Binder variants against the sulfurtransferase GlpE

The target is the thiosulfate sulfurtransferase GlpE from Lactobacillales.

Target sequence: MKKINHKDINDQQLVDVRTQHEYQAGHLKNALNLNPGNFKKYATYYLDVNQPVIFIVGSEEESHLEELSESADALGFTQNNGYLLIEEVPKENLKTTETIPAEDFLNKTDDFILLDVRHPDEITRPAPEKNLVNIPFENLVNDYQSLDTSKQIFTLCGSGNRSTAAASFLESKGFNPKVIEGGMKAIQEIGK

Starting binder sequence: SLELKEKATYVYYVLSLNKPDTEEGWDLDDDIQNIIAKPGWDKNPELRKKLREKMEKIFEKIKDGLSEETVQEIKNILNEL

Predicted complex (target, then binder):
Amino acid sequence: MKKINHKDINDQQLVDVRTQHEYQAGHLKNALNLNPGNFKKYATYYLDVNQPVIFIVGSEEESHLEELSESADALGFTQNNGYLLIEEVPKENLKTTETIPAEDFLNKTDDFILLDVRHPDEITRPAPEKNLVNIPFENLVNDYQSLDTSKQIFTLCGSGNRSTAAASFLESKGFNPKVIEGGMKAIQEIGK
Amino acid sequence: SLELKEKATYVYYVLSLNKPDTEEGWDLDDDIQNIIAKPGWDKNPELRKKLREKMEKIFEKIKDGLSEETVQEIKNILNEL
Repeated sequence: MKKINHKDINDQQLVDVRTQHEYQAGHLKNALNLNPGNFKKYATYYLDVNQPVIFIVGSEEESHLEELSESADALGFTQNNGYLLIEEVPKENLKTTETIPAEDFLNKTDDFILLDVRHPDEITRPAPEKNLVNIPFENLVNDYQSLDTSKQIFTLCGSGNRSTAAASFLESKGFNPKVIEGGMKAIQEIGK
Repeated sequence: SLELKEKATYVYYVLSLNKPDTEEGWDLDDDIQNIIAKPGWDKNPELRKKLREKMEKIFEKIKDGLSEETVQEIKNILNEL
């Protein structure tokens, strides 16, 4: 894959393959956060295989670009993909993802949307019922327009990886979501 | 060290791409990610042991679907942790 300077980004599809915490702490506008597992499972729902992808990586991931390229090729992303190093992007060009501790979320009494992006087949412990909307992450790309833009959205999954991916997508559509730190794993620990 | 961190990142990518699509598989992926994100994890014997144990749980479930070369590479790296 060819190395891309952030100034040369045009209309390419941006995929940030770093961890949820790295993405939350600083990312490029319009970049989807799809770590390797999420990329394998969800990239074809969110991305056009006929258009180039720029993978956003840290310096530690640069040595593993071949494995990432092979994964992209296996999914059909064969159109002149590139990569960029996030460390080379000036801080003023980075956005952050807002998060909320699970305990603080559970104490909220205001009006909001709790967006659970887990697939129903994997749910062994239900999300809190207040203001709950369940849209599996594979469907969110098509169903997000049903969400009321006047309400604060809190994204939820098992542990935060898919809820951060969902937040990255919603941000690209003009929403201002917050990720529940630690997902249902953290909520379950508090409820014990 | 930086070399150990790069090796752990390689193992994580292979495990994450091939993990079972189950609640346990997602929990292990997230646990591994959280350990490798901690500054200085590679110099902490308790974190290294915990990382190896969680990586081994996924590896044992998926290794039959991996090439013999990849299996041996992962075994060598896990032994270094």

All structures and binding effects here are computed, and only experiments could confirm them.

The first mutant puts leucine in place of Asp30 and asparagine in place of Asp31, on binder helix 2. Asp30 hydrogen-bonds to the target's Ser159 and Asn161, and Asp31 forms a salt bridge with its Lys185. The mutant scores about level with the starting design, which remains the incumbent, or best so far. Leu30 rests against target Ser159 and Asn31 has no lasting contact, so the lost polar bonds appear dispensable.

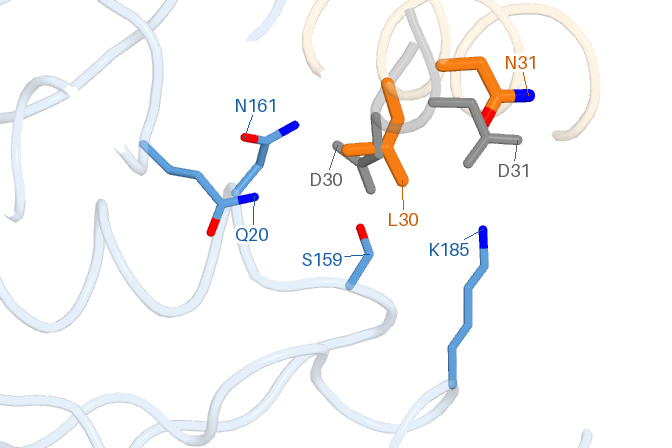
Leu30 and Asn31 near target Ser159, Asn161 and Lys185, with old side chains gray, new ones orange and target residues blue. The close-ups each come from a single predicted structure, whose polar contacts are dashed; the text counts only contacts that most of the models share.

Next come phenylalanine in place of both Tyr10 and Tyr13, on helix 1, and glutamate in place of Asp30. Tyr10 lies against target His64 and Glu67, and Tyr13 against target Pro36, Glu61 and His64. Predicted binding is essentially unchanged. The rings keep most of their packing and Glu30 hydrogen-bonds to target Gln20 and Ser159, suggesting that the tyrosine hydroxyls add little.

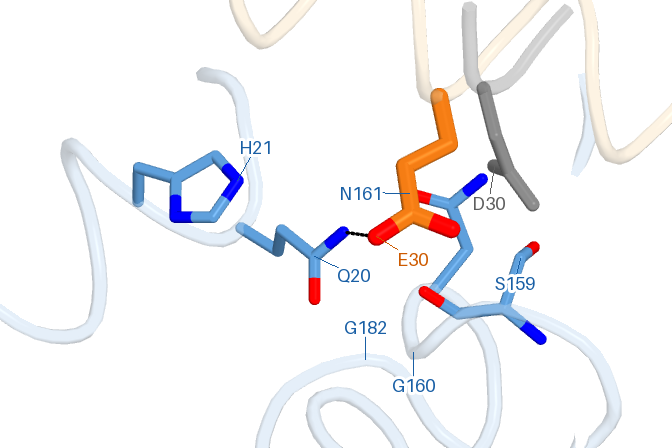
Glutamate in place of Asp30, near target Gln20 and Ser159.

Another mutant combines phenylalanine in place of Tyr10 with arginine in place of both Lys5 and Glu6, which graze target Glu60 and His64 respectively. It scores on a par with the incumbent. Arg5 gains a salt bridge to target Glu60, perhaps worth little because water competes for both charges.

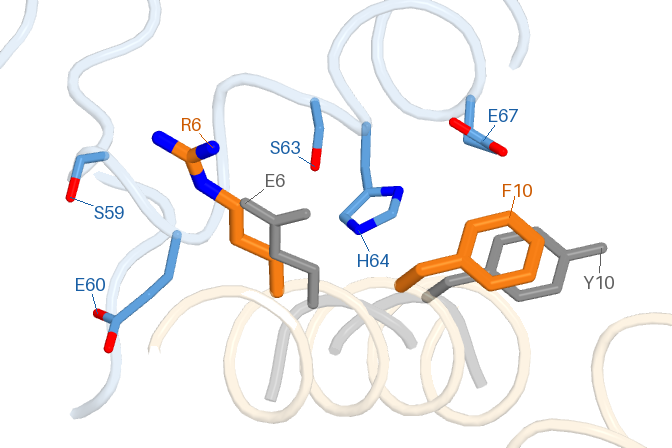
The new Arg6 and Phe10 near target Glu60, His64 and Glu67.

The fourth mutant has glutamate in place of Trp26, alanine in place of Asp30 and arginine in place of Glu73. Trp26, on helix 2, leans on target Asn38 and Arg162, while Glu73, on helix 4, has no stable partner on the target. This design is predicted to bind better and becomes the incumbent. Glu26 forms a salt bridge with target Arg162 and hydrogen-bonds to target Ser159, whereas Ala30 and Arg73 make little or no contact. Pairing with the arginine may outweigh repulsion from nearby target Glu122, but no edit can be credited alone.

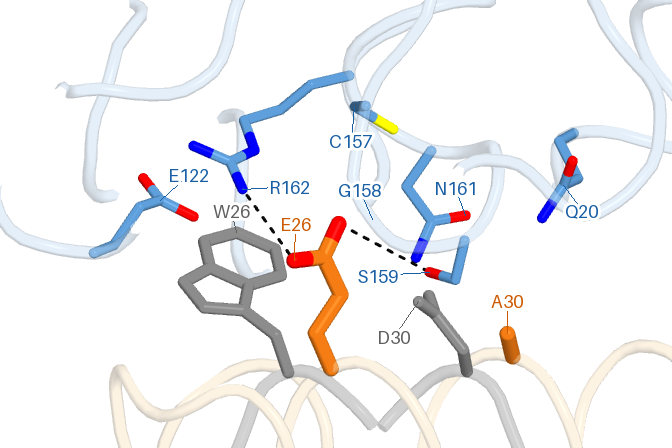
The new Glu26 and Ala30 near target Glu122, Ser159 and Arg162.

On that background come tryptophan in place of Glu23 and asparagine in place of Asp31. Glu23 hydrogen-bonds to target Thr124 and pairs with target Arg125, as Asp31 does with target Lys185. The mutant scores far below the incumbent. Trp23 lies against target Glu122, and Asn31 holds target Lys185 by a hydrogen bond. Since Asn31 is tolerated in the first mutant, replacing Glu23 is the likelier cause.

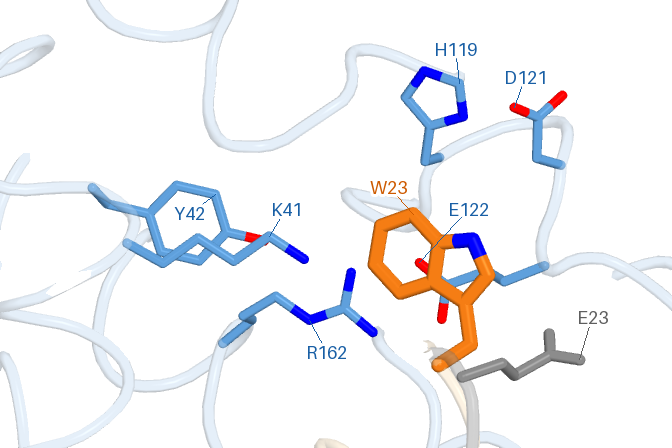
Tryptophan in place of Glu23 near target Glu122, with the old binder overlaid on the new pose.

A single edit puts isoleucine in place of Asn34, which hydrogen-bonds from helix 2 to target His21. The result is predicted to bind worse. Isoleucine still touches the histidine, but nonpolar contact apparently cannot replace the amide's hydrogen bond.

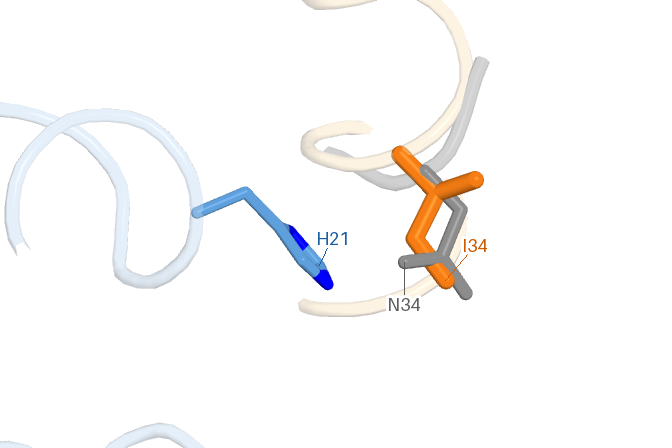
Isoleucine in place of Asn34, beside target His21.

Helix 1 then receives aspartate in place of Lys5, asparagine in place of Thr9 and arginine in place of Tyr10. The old residues meet the target at Glu60 (faintly), Glu61 and His64 respectively. This mutant scores below the incumbent. Arg10 keeps the histidine contact, but Asp5 and Asn9 make none that lasts. Lost packing and an added negative charge near the target's glutamates could both contribute.

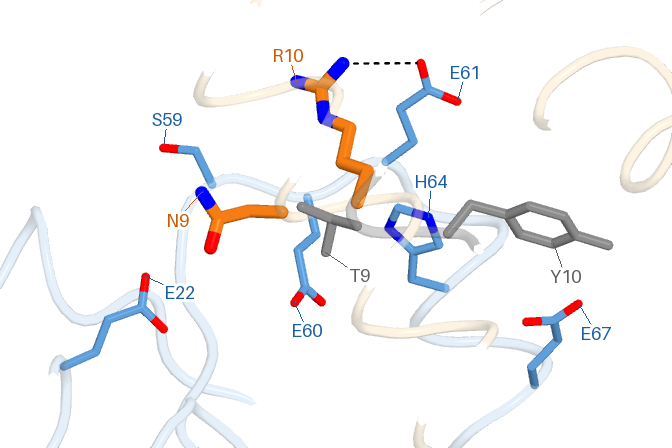
The new Arg10 and Asn9 near target Glu60, Glu61 and His64.

On helix 2, isoleucine goes in place of Asp27 and alanine in place of Asp29. Asp27 pairs with the target's Arg125 and touches its Lys185, while Asp29 hydrogen-bonds to its Asn161. The mutant is predicted to bind far worse. It cannot be placed reliably on the target, so there are no new contacts to interpret, and blaming the lost salt bridge is only a guess.

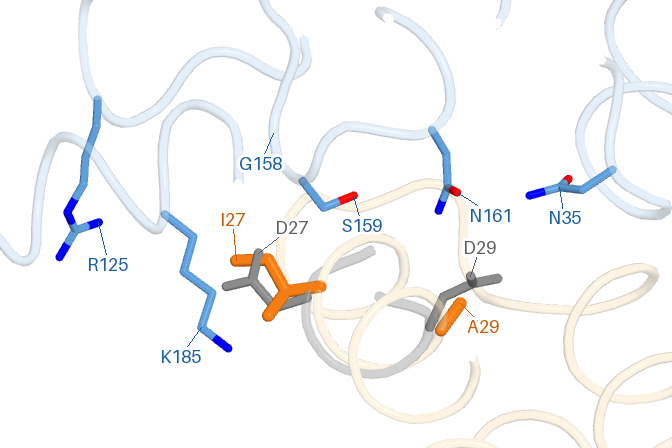
The new Ile27 and Ala29, with target Arg125, Asn161 and Lys185.

The ninth mutant has isoleucine in place of Tyr13, whose ring lies on target Pro36 and His64. It scores far above the incumbent and replaces it. Ile13 sits against target Pro36 and Glu67, and binder Thr9, Tyr12 and Ser16 gain contacts with target His64, Pro36 and Asn35 respectively. A compact, branched side chain probably lets helix 1 settle more snugly than an aromatic ring does.

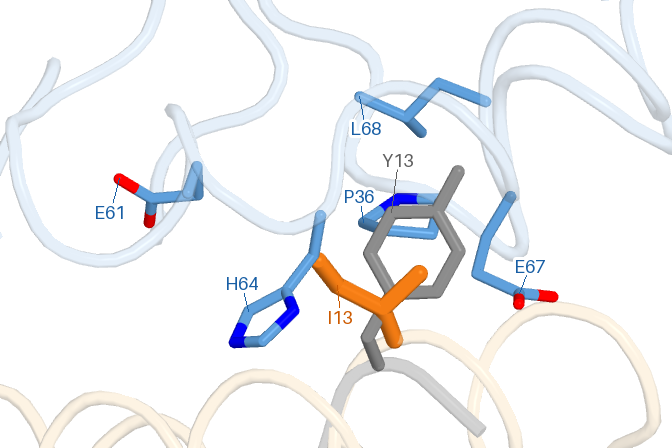
Isoleucine in place of Tyr13, near target Pro36, His64 and Glu67.

Next are asparagine in place of Ser16 and proline in place of Lys19. Ser16 touches target Pro36 and hydrogen-bonds to target Asn35 and the backbone of target Gly37, a residue that Lys19 grazes from the loop after helix 1. Predicted binding is far worse. Asn16 keeps only the backbone bond, Pro19 loses touch, and binder Tyr12 loses its contacts. Proline may distort the loop, though the two edits are not separated here.

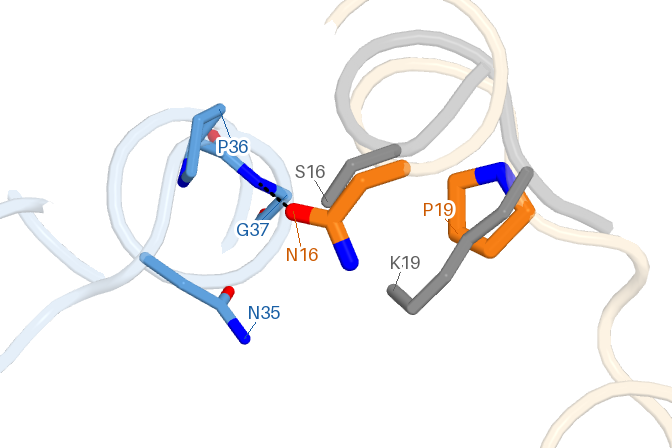
The new Asn16 and Pro19 near target Asn35, Pro36 and Gly37.

Phenylalanine in place of Tyr10, which rests on target His64 and Glu67, now appears alone. Mutant and incumbent score about the same. Both contacts survive, so the ring seems sufficient without its hydroxyl.

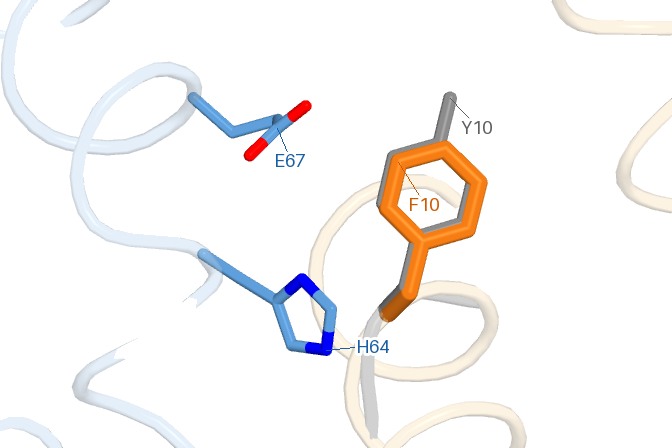
Phenylalanine in place of Tyr10, beside target His64 and Glu67.

The twelfth mutant puts isoleucine in place of Glu26 and leucine in place of Asp27. In this incumbent, Glu26 only brushes target Ser159 and Arg162, while Asp27 bonds to target Arg125 and Ser159. The mutant is predicted to bind worse. Both new side chains make only glancing contact, and binder Glu23 also loses its salt bridge to target Arg125. This basic patch seems to prefer acids to hydrocarbons.

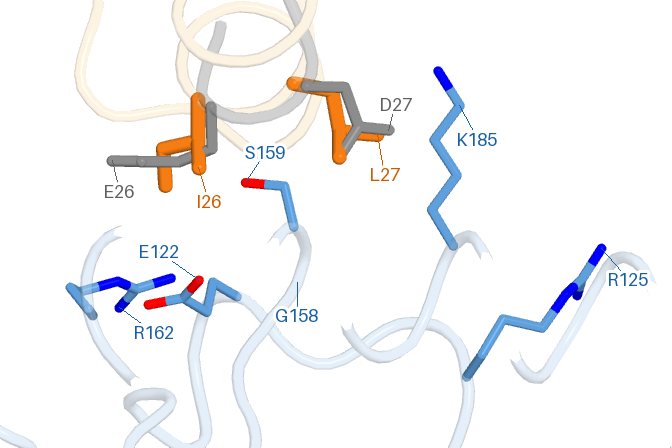
The new Leu27 and Ile26 near target Arg125, Ser159 and Arg162.

Three edits follow: glutamine in place of Tyr12, valine in place of Ile13 and tryptophan in place of Asp21. Tyr12 contacts target Asn35 and Pro36, Ile13 contacts target Pro36 and Glu67, and Asp21 pairs with target Lys41 from the loop. The design scores far below the incumbent. Trp21 spreads over target Gly37, Asn38, Lys41 and Tyr42, but Gln12 disengages and Val13 keeps only the proline. The added surface apparently cannot offset a looser helix 1 and a lost salt bridge.

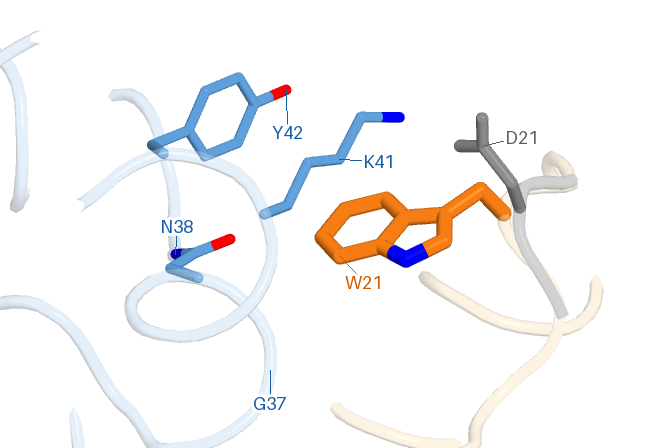
Tryptophan in place of Asp21, near target Gly37, Asn38, Lys41 and Tyr42.

With tryptophan in place of Lys19, which skims target Gly37, the binder is predicted to bind worse. Trp19 finds no lasting partner, and binder Tyr12 and Ser16 slip off target Pro36. Bulk in the loop may unsettle the adjoining helix.

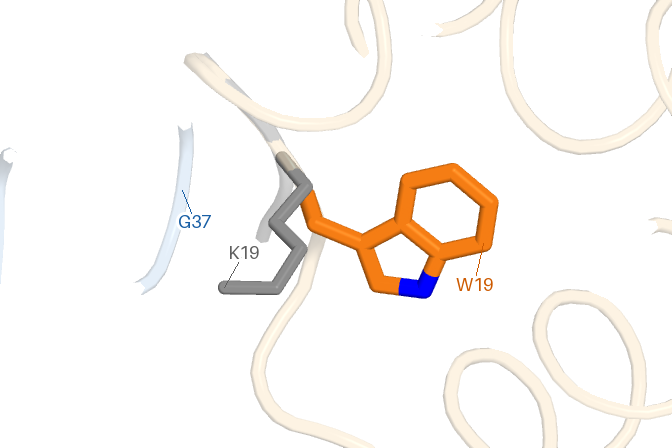
Tryptophan in place of Lys19, near target Gly37.

Another mutant pairs arginine in place of Lys19 with tyrosine in place of Leu17, which nestles among target Pro36, Lys40, Glu67 and Ser71. It roughly ties with the incumbent. Arg19 touches target Gly37 and hydrogen-bonds to target Asn38, while Tyr17 loses target Glu67 and a backbone bond to target Lys40. The gains and losses may cancel.

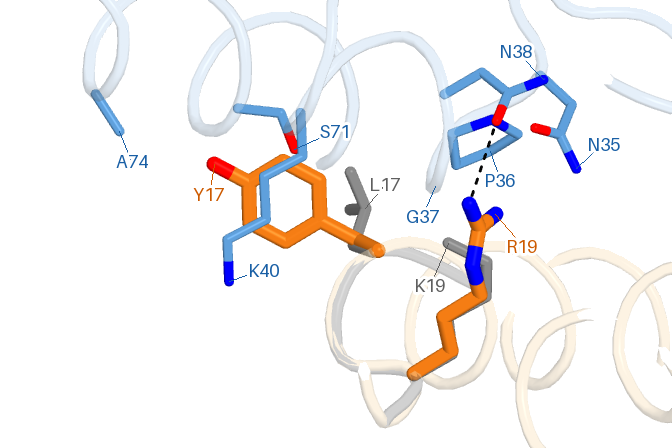
The new Tyr17 and Arg19 near target Pro36, Asn38 and Lys40.

Glutamine then goes in place of Glu6, which shares a backbone hydrogen bond with target His64, and lysine in place of Ala37, which touches target His21. Predicted binding hardly moves. Gln6 keeps its bond, and Lys37 forms salt bridges with target Glu22, Glu60 and Glu61. Binder Asp29, Gln33 and Asn34 lose contacts, possibly offsetting that gain.

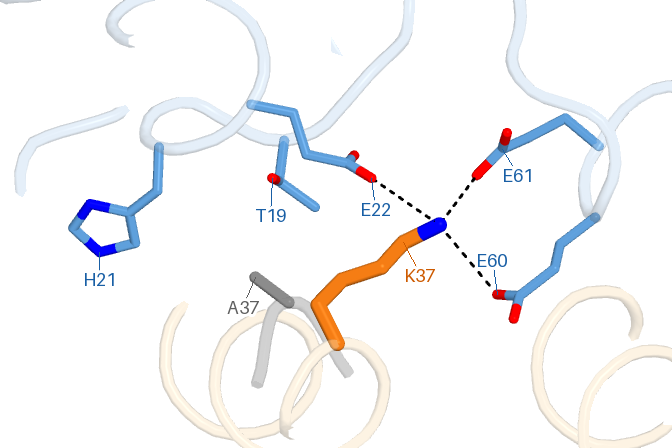
Lysine in place of Ala37, near target His21, Glu22, Glu60 and Glu61.

The next mutant has isoleucine in place of Asp29, which hydrogen-bonds to target Asn35 and Asn161, and phenylalanine in place of Ile36, which touches target Thr19. It scores above the incumbent, and both edits carry forward. Ile29 only skims the asparagines and Phe36 has no stable contact, so their own contacts do not explain the gain. It may be indirect, since binder Ile13, Asp27 and Gln33 add contacts with target His64, Lys185 and Gln20 respectively.

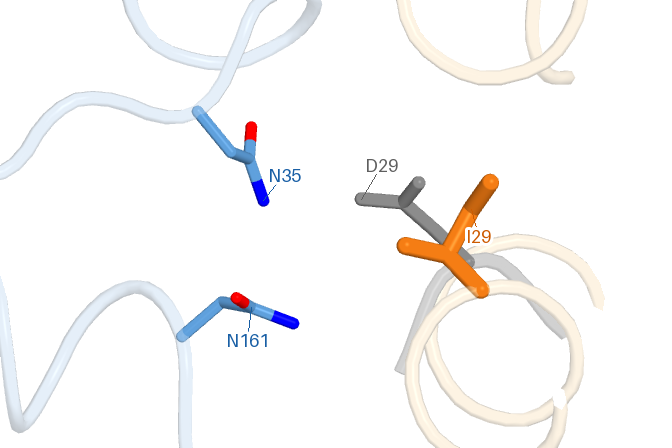
Isoleucine in place of Asp29, near target Asn35 and Asn161.

A further mutant carries serine in place of Thr9, asparagine in place of Ser16 and glutamate in place of Gln33. On the target, Thr9 meets Glu60, Glu61 and His64; Ser16 meets Pro36 and Gly37; and Gln33 meets Thr19, Gln20 and Asn161. It scores about even with the incumbent. Ser9 keeps only target Glu60, Asn16 retains both partners, and Glu33 adds a hydrogen bond to target Asn35. Tolerance of Asn16 here points to Pro19 as the likelier problem in their earlier pairing.

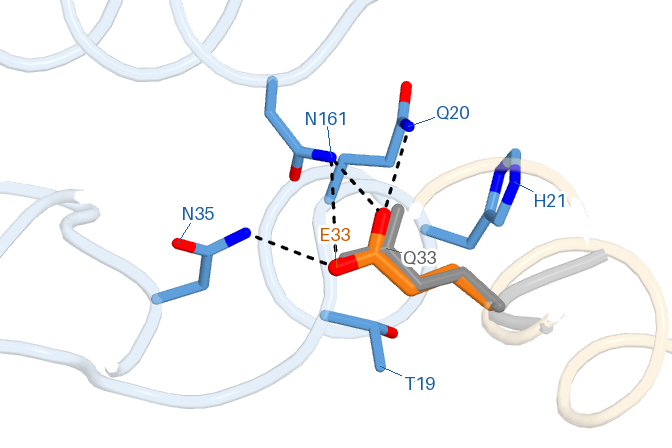
Glutamate in place of Gln33, near target Gln20, Asn35 and Asn161.

The best design overall differs from the start by Ile13, Glu26, Ile29, Ala30, Phe36 and Arg73. It is predicted to bind far better, and its interface is modelled with confidence.

Final binder sequence: SLELKEKATYVYIVLSLNKPDTEEGEDLIADIQNIFAKPGWDKNPELRKKLREKMEKIFEKIKDGLSEETVQRIKNILNEL

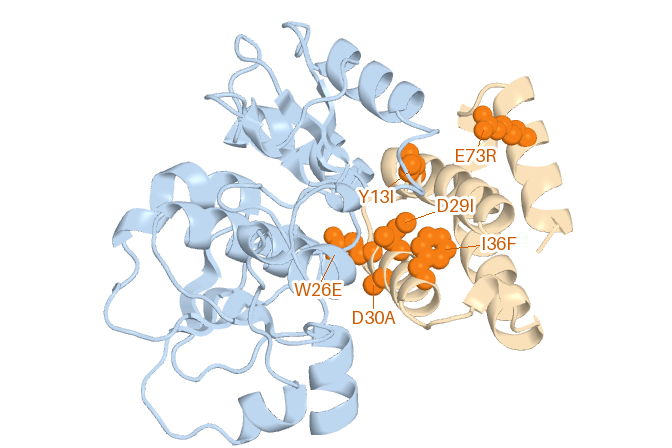
The final complex, with the target pale blue, the binder pale orange and side chains changed from the start as orange spheres.

The predictions favor a binder that packs closely with helix 1 and supplies charge with helix 2. On helix 1, the clearest preference is isoleucine over tyrosine at position 13, against target Pro36, His64 and Glu67. Binder Thr9, Leu17 and a small polar residue at 16 support it, and either tyrosine or phenylalanine serves at 10. In the loop, Asp21 pairs with target Lys41.

On helix 2, the predictions favor acids at 23, 26 and 27, facing target Arg125 and Arg162, and hydrogen-bonding side chains at 33 and 34, facing target Gln20, Asn161 and His21. The acids at binder positions 29, 30 and 31 appear optional. The edits to avoid are hydrophobic replacements at 23, 27 and 34, and tryptophan or probably proline at 19, though several of these lessons rest on combined edits. Extra salt bridges or a larger side chain do not in themselves improve predicted binding, especially when existing contacts are lost in exchange.